Student: The target is beta-fructofuranosidase from Pseudobutyrivibrio sp. 49, with the sequence METDGERLFIVGWNGTKVGHADDAEYDWGGNMVTHELIQAKDGSLSPVMVNEVEASMTNSLAVAPEKMTESIKSDDNTLNFAGEEYEVAGFKKLLGSYIVSGKFKNFDENGMFGFAFNLDSENVGKLNIVFNAANKRIEFYNTDNIMAEVPQSYVDYDFGKMDELDVKMVIADGVVSMYVNNDIVFTERMYLSQGLEWGIFSVKSKVSVEDLKVYK

The starting minibinder is GYKLKVIIPTKDGDVVKEFDLDKVKDVKNTEVDIDSVDPAEKTITLVFFDDKINEIVEKIKVPIDNYDEFNKDGVNVDEVKKEGDTLIVKLSPN

A model of the two together, with the target as the first chain:
């Protein structure tokens, strides 16, 4: 960690396969993940998206699911999940870098919901980032069977009694970095997060997603 | 390899910039879009996606001479044409 007295950063490394790393240069986001740190009055540090990354994506997209479970109610960039067995709002693919932001509210204390990528014909994601309140985790599943399998990776986050999850997620060069509540970041290699249909889902959990925005 | 022509409209006519696409293997299976912009360097980066293998295969950084005017309200890809070994991409302001 280094500073000039104004801004703090941490830098992590996310591995790539040789076929993706055959670009002749070290990509800014391909093998290196940078988070900005903000400091609270008590001295604690929290990871946030680097401002320059956010500024590099300026085109706001209309947030319109292409296919959506009938029980989901959509209103003014808000999606209301009713708590049925599996509910998903699916969005068209995005080729390049993009940012998804939104606020998860009104969720069950033991709720299970999140982001799905590489949606199949039944609108089920082959890769999933899951807010799992019962497990007190943000979990990544490289499988569509999130109810029967263990997560491939996770971070501990006890959010079930929180009022909201303020999410900002940047997807670039096959890496997803998801910042939550200016409190925690979840970073995962996910090549299939780009160029394929993606969505927001819930499993037997009421949840609202408010102020949903997509930038590229 | 293949070639890229980027057409940038200006008040004085179109500016054409040319690049080699060294990593693109088949223009027929290649999609292109804007990946990002860099106001400090005054560039727009294009990303090239291979539909056959579902991978990003190449990025091209395009300098924009009148960047502040051109990208005042954002920029988009207006048109993509595939002519032989050449991919032609027209940019336009929003």
């Amino acid at each position: 960690m280094e500073t000039d007295g104004e801004r703090l950063f941490i830098v992590g490394w996310n591995g790539t396969k040789v076929g993706h790393a055959d670009d002749a240069e070290y990509d800014w986001g391909g093998n290196m993940v940078t988070h900005e740190l903000i400091q609270a009055k008590d001295g604690s540090l929290s990871p946030v998206m680097v401002n320059e990354v956010e500024a590099s994506m300026t085109n706001s997209l209309a947030v319109a699911p292409e296919k959506m479970t009938e029980s989901i109610k959509s209103d003014d960039n808000t999606l209301n999940f009713a708590g049925e067995e599996y509910e998903v709002a699916g969005f068209k693919k995005l080729l390049g870098s993009y940012i998804v932001s939104g606020k998860f509210k009104n969720f069950d204390e033991n709720g299970m919901f999140g982001f799905a990528f590489n949606l199949d014909s039944e609108n089920v994601g082959k890769l999933n980032i899951v807010f799992n309140a019962a497990n007190k985790r943000i979990e990544f599943y490289n499988t569509d069977n999130i109810m029967a399998e263990v997560p491939q990776s996770y971070v501990d986050y006890d959010f079930g009694k929180m009022d909201e999850l303020d999410v900002k997620m940047v997807i670039a060069d096959g890496v997803v970095s998801m910042y939550v509540n200016n409190d925690i970041v979840f970073t995962e290699r996910m090549y299939l997060s780009q160029g394929l249909e993606w969505g927001i889902f819930s499993v037997k959990s009421k949840v609202s997603v408010e102020d949903l925005k997509v930038y590229k | 390899g293949y070639k890229l022509k980027v057409i940038i409209p200006t008040k004085d006519g179109d500016v054409v910039k040319e690049f080699d696409l060294d990593k693109v293997k088949d223009v027929k299976n290649t999609e292109v879009d804007i990946d990002s912009v860099d106001p400090a360097e005054k560039t727009i980066t294009l990303v090239f996606f291979d539909d056959k293998i579902n991978e990003i295969v190449e990025k091209i950084k395009v300098p924009i001479d009148n960047y502040d005017e051109f990208n005042k309200d954002g920029v988009n890809v207006d048109e993509v044409k595939k002519e032989g070994d050449t991919l032609i991409v027209k940019l336009s302001p929003n």

Tutor: All structures and binding effects here are inferred by computation rather than observed.

Student: What does K23N/E55V do? The binder's Lys23 has no steady target contact, while its Glu55 hydrogen-bonds to and packs against the target's His20.

Tutor: The mutant ranks far worse and cannot be placed reliably on the target. Valine's side chain cannot hydrogen-bond, which may matter, but neither change is tested alone.

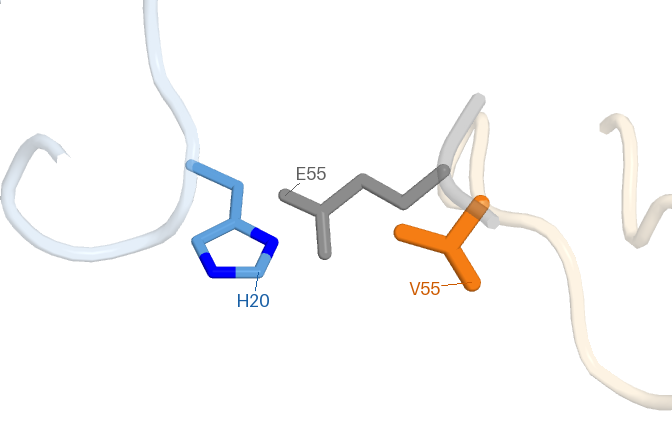
E55V beside the target's His20, with the old side chain gray, the new one orange and target residues blue. These views use one predicted model apiece and draw its polar contacts as dashes; only those that persist from model to model count as bonds in the text.

Student: And D33E/S36A? Asp33 forms a salt bridge with the target's Lys216, and Ser36 rests against the target's Ser56.

Tutor: Predicted binding is greatly reduced, with no dependable pose. Glutamate keeps the charge but reaches farther, and alanine lacks the hydroxyl; either could be responsible.

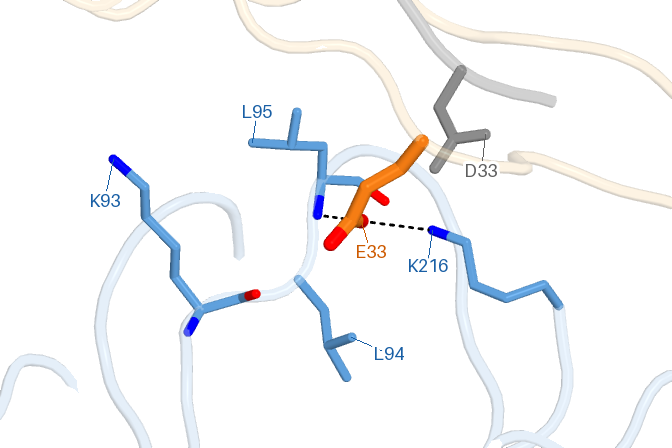
D33E with the target's Lys93, Leu95 and Lys216.

Student: What about V37I/N54D? Val37 packs against the target's Ser56, and their backbones hydrogen-bond. Asn54 grazes the target's Leu196.

Tutor: This is computed to be highly unfavorable, and the binding mode becomes uncertain. Isoleucine might crowd the backbone pairing, or aspartate's charge might sit poorly beside leucine.

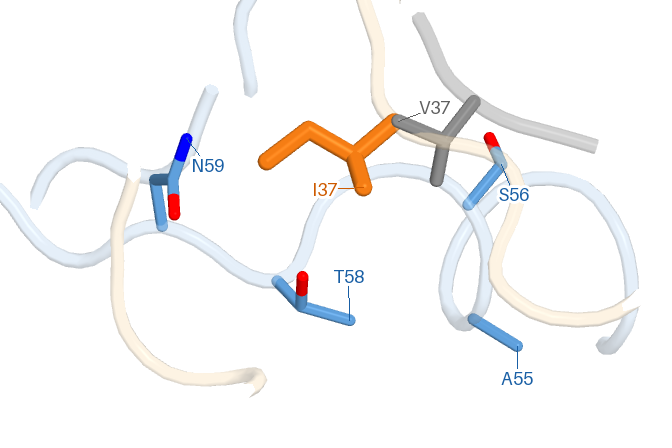
V37I with target residues Ala55 through Asn59.

Student: E55Q/I56M alters the His20 contact and replaces Ile56, which brushes the target's Leu95 and Gln194. How does it fare?

Tutor: It ranks better and becomes the parent sequence. Gln55 still packs on His20 but hydrogen-bonds to the backbone of the target's Gly19, while Met56 reaches the target's Asp173 and Gln194. An amide can donate a hydrogen bond, unlike a charged carboxylate, though methionine's reach may also contribute.

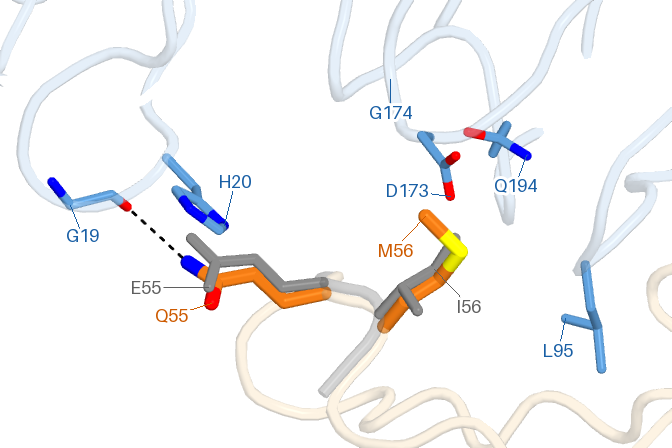
E55Q/I56M with the target's Gly19, His20, Asp173 and Gln194.

Student: And K28D/S36R? Lys28 has no stable target contact, and Ser36 now only skims the target's Ser56.

Tutor: Predicted binding is improved, so both changes are carried forward. Arg36 packs against the target's Ser56 and Ser97 and forms a salt bridge with its Asp173. Asp28 makes no steady contact, so the long, positive arginine is the likelier cause, although it is not isolated.

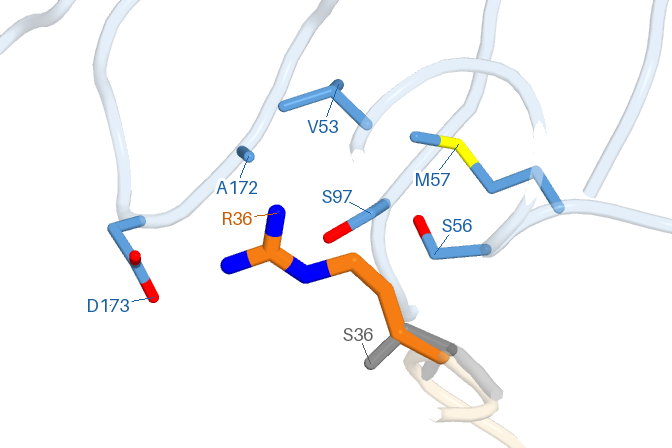
S36R with the target's Ser56, Ser97 and Asp173.

Student: In this parent sequence, neither Met56 nor Pro93 touches the target steadily. What does M56I/P93K do?

Tutor: The predicted effect is strongly negative. Ile56 packs on the target's Gln194, the binder's Phe49 loses its contact there, and the new lysine finds no partner. That small exchange hardly explains so large a drop.

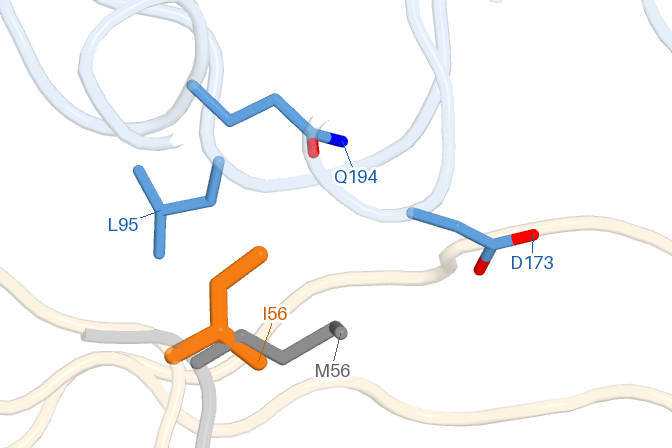
M56I with the target's Leu95, Asp173 and Gln194.

Student: What of D35P/V75D? Asp35 hydrogen-bonds to the side chain and backbone of the target's Ser97, despite lying near the like-charged Asp173. Val75's backbone bonds to the target's Asn59.

Tutor: The mutant ranks much worse, with no trustworthy placement. Proline cannot reproduce aspartate's side-chain bonds and tends to disrupt strands, while Asp75 puts charge in a hydrophobic residue's place. Both are plausible causes.

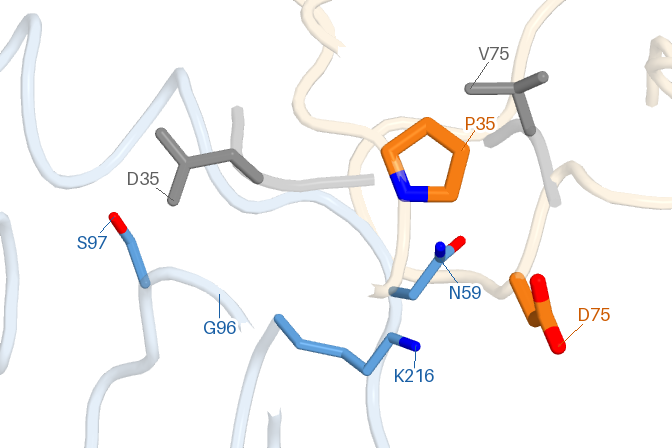
D35P/V75D laid onto the earlier design's pose, with the target's Asn59, Ser97 and Lys216.

Student: And R36S/Q55R? These replace the arginine paired with the target's Asp173 and the glutamine bonded to its Gly19.

Tutor: Predicted binding is sharply reduced. Arg55 keeps the Gly19 bond and packs on the target's His20, but Ser36 retains only the Ser56 contact. Losing the salt bridge and the Ser97 packing is the likelier explanation.

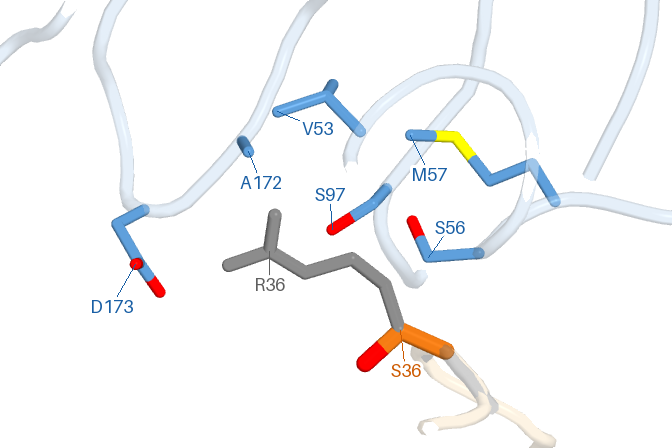
R36S with the target's Ser56, Ser97 and Asp173.

Student: How about V32L/N54S? Val32 lightly touches the target's Leu95, and Asn54 its Leu192 and Leu196.

Tutor: This is predicted to be deleterious. The new residues make the same glancing contacts, which leaves the loss unexplained.

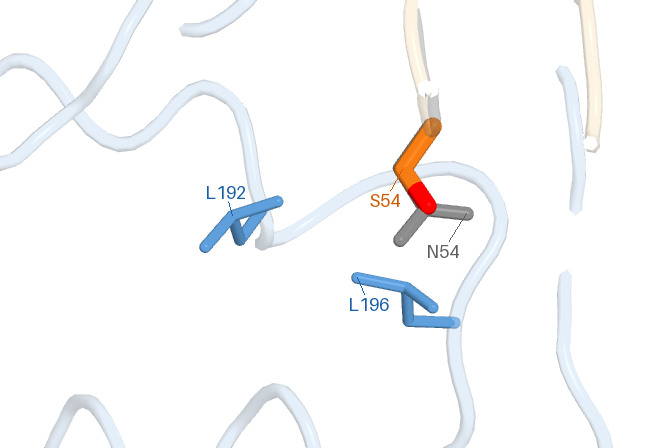
N54S with the target's Leu192 and Leu196.

Student: What happens with V37D/F49N/G74T? Val37 pairs with the target's Ser56, Phe49 lies against its Leu95, Gln194 and Gly195, and Gly74 grazes its Thr58 and Asn59.

Tutor: It ranks far worse, and no convincing complex emerges. Polar groups replace hydrophobic packing side chains, and threonine restricts a loop glycine's freedom. Any of these could hurt.

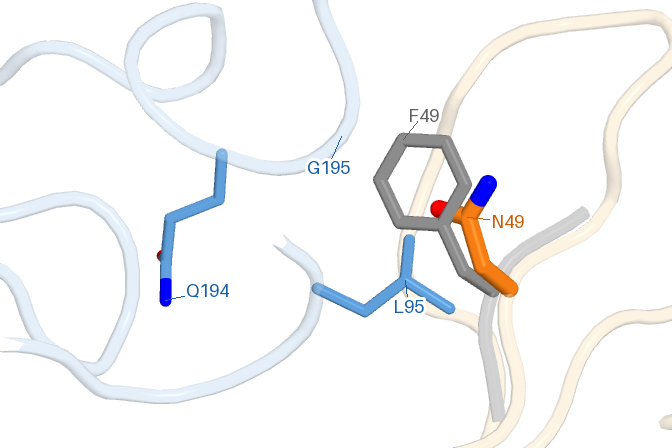
F49N with the target's Leu95, Gln194 and Gly195.

Student: And F49M/N71S, which changes that same phenylalanine and an asparagine just touching the target's Thr58?

Tutor: The predicted effect is negative. Met49 keeps Leu95 and Gly195 but loses Gln194, and Ser71 leaves Thr58. Elsewhere, the binder's Ile34, Met56 and Asn76 gain contacts with the target's Lys216, Gln194 and Asn59, respectively, without compensating. A flat ring may suit this patch better than a flexible chain, though Ser71 could share the blame.

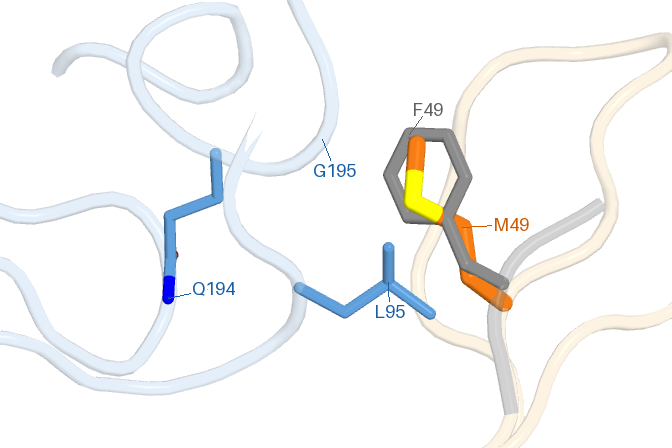
F49M with the target's Leu95, Gln194 and Gly195.

Student: What about E31K/R36Q? Glu31 forms a salt bridge with the target's Lys93 and packs on its Leu95, while Arg36 pairs with its Asp173.

Tutor: Predicted binding is reduced. Lys31 still packs on Leu95, and Gln36 lies against the target's Ser56 and Ser97, hydrogen-bonding to the former. Both salt bridges disappear, however, suggesting that packing cannot replace complementary charge here.

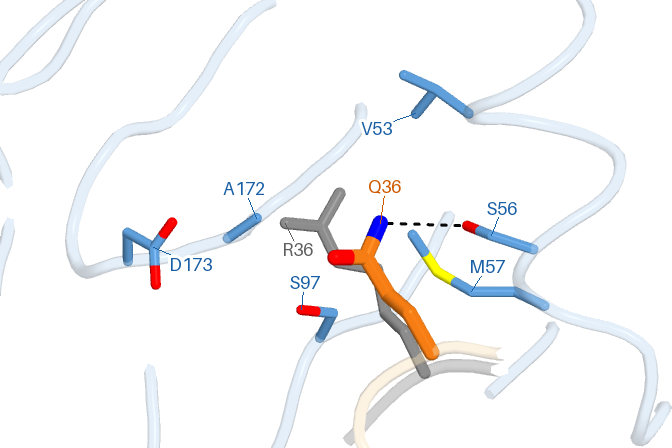
R36Q with the target's Ser56, Ser97 and Asp173.

Student: And T43S/M56I/N66D? None of the old residues has a lasting target contact.

Tutor: This is computed to be favorable and gives the new parent sequence. Ser43 and Asp66 make no steady contact, while Ile56 again packs on the target's Gln194 as Phe49 loses it. The same exchange accompanied a large drop earlier, so it cannot explain both outcomes.

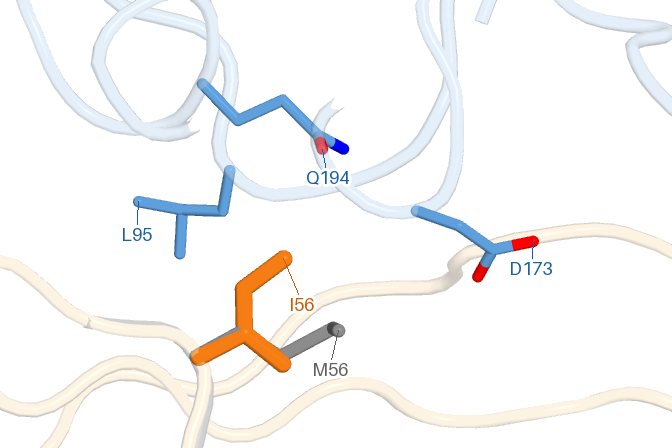
M56I with the target's Leu95, Asp173 and Gln194.

Student: How does V27I/P93K fare? Neither Val27 nor Pro93 engages the target.

Tutor: Predicted binding is essentially unchanged, and the parent sequence stays. Neither replacement gains a contact. Both halves of M56I/P93K have now been tolerated separately, so their effect probably depends on the surrounding sequence.

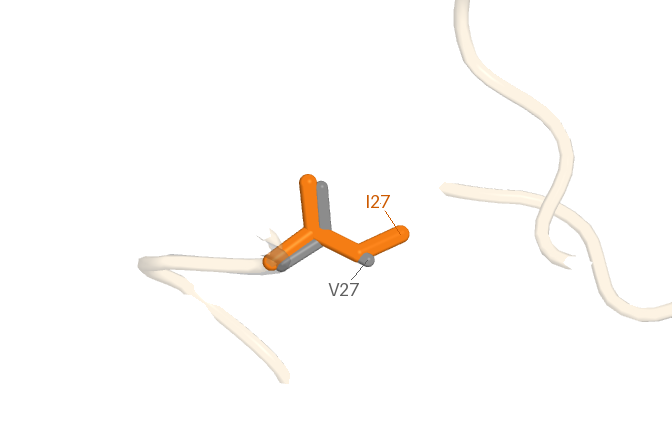
V27I, with no target residue close enough to be drawn.

Student: And K52A/I53K, at loop positions without steady target contacts?

Tutor: The mutant ranks much worse. Neither new residue engages the target, though the binder's Asp35 now lies close to the target's like-charged Asp173. Ile53 might support the binder's own fold, but the contacts do not settle the cause.

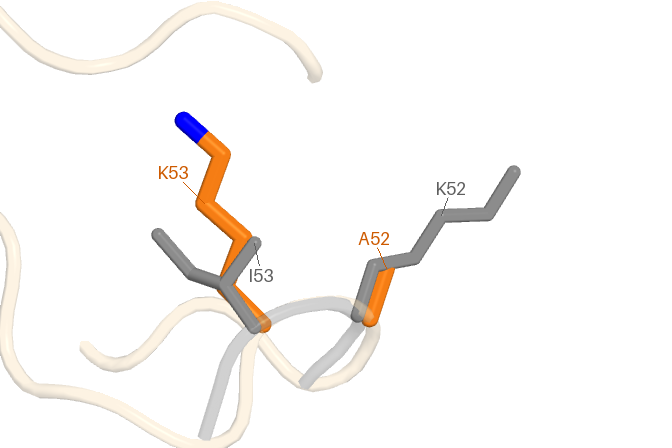
K52A/I53K, with no target residue near enough to be shown.

Student: What about K52A/N71V? Lys52 lacks a target partner, and Asn71 brushes the target's Thr58.

Tutor: This is predicted to be beneficial, and both changes are kept. Ala52 makes no steady contact and Val71 only brushes Thr58, but the binder's Val37 now packs on that threonine and Val75's backbone hydrogen-bonds to it. The hydrophobic Val71 may help seat this edge. Ala52 and the Asp35–Asp173 proximity both recur here, pointing to I53K as the previous mutant's likelier problem.

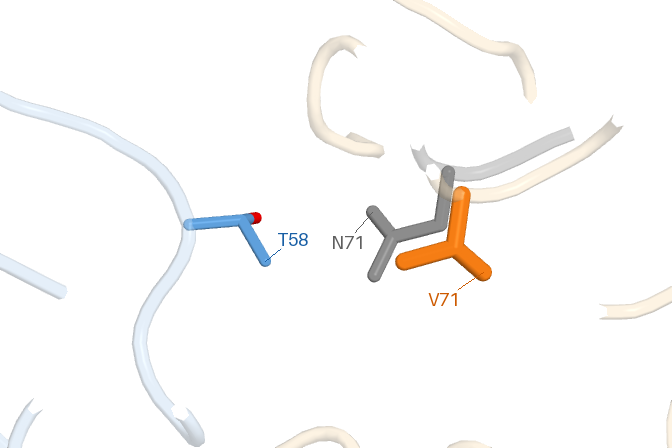
N71V with the target's Thr58.

Student: Which design is best overall?

Tutor: That last mutant, which ranks far better than the start and has a confidently predicted interface. It carries K28D/S36R/T43S/K52A/E55Q/N66D/N71V, with position 56 back at isoleucine.

Its sequence is GYKLKVIIPTKDGDVVKEFDLDKVKDVDNTEVDIDRVDPAEKSITLVFFDDAINQIVEKIKVPIDDYDEFVKDGVNVDEVKKEGDTLIVKLSPN

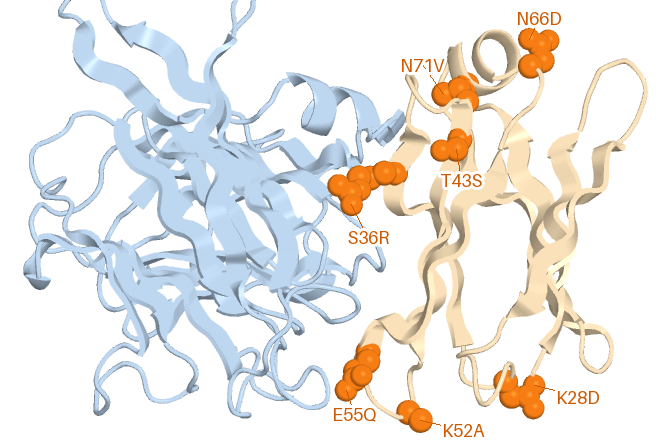
The whole final complex, with the target pale blue, the binder pale orange and side chains that differ from the start as orange spheres.

Student: So what does this target want from a binder?

Tutor: The predictions favor a strand with side chains matched to the target's charges: Glu31 for the target's Lys93, Asp33 for its Lys216, and Arg36 for its Asp173. The binder's Asp51 and Lys59 reinforce the pairings with Lys93 and Asp173, respectively. Along that strand, Asp35 hydrogen-bonds to the target's Ser97, and a compact Val37 pairs backbones with its Ser56.

They also favor hydrophobic cover for the target's Leu95, from Val47 and an aromatic Phe49. Nearby, the binder's Asn54 and Ile56 pack on the target's Leu196 and Gln194, and Gln55 offers a hydrogen bond to its Gly19 backbone. At another edge, Val75's backbone bonds to the target's Thr58 and Asn59, the latter also engaging the binder's Asn94.

The predictions argue against removing salt bridges, putting proline in the contact strand, replacing Phe49, or introducing charge at Val37, Ile53 or Val75. Even conservative swaps at Asp33 and Val37 appear in poorly ranked mutants. Since every mutant combines changes, these preferences for individual positions remain inferences.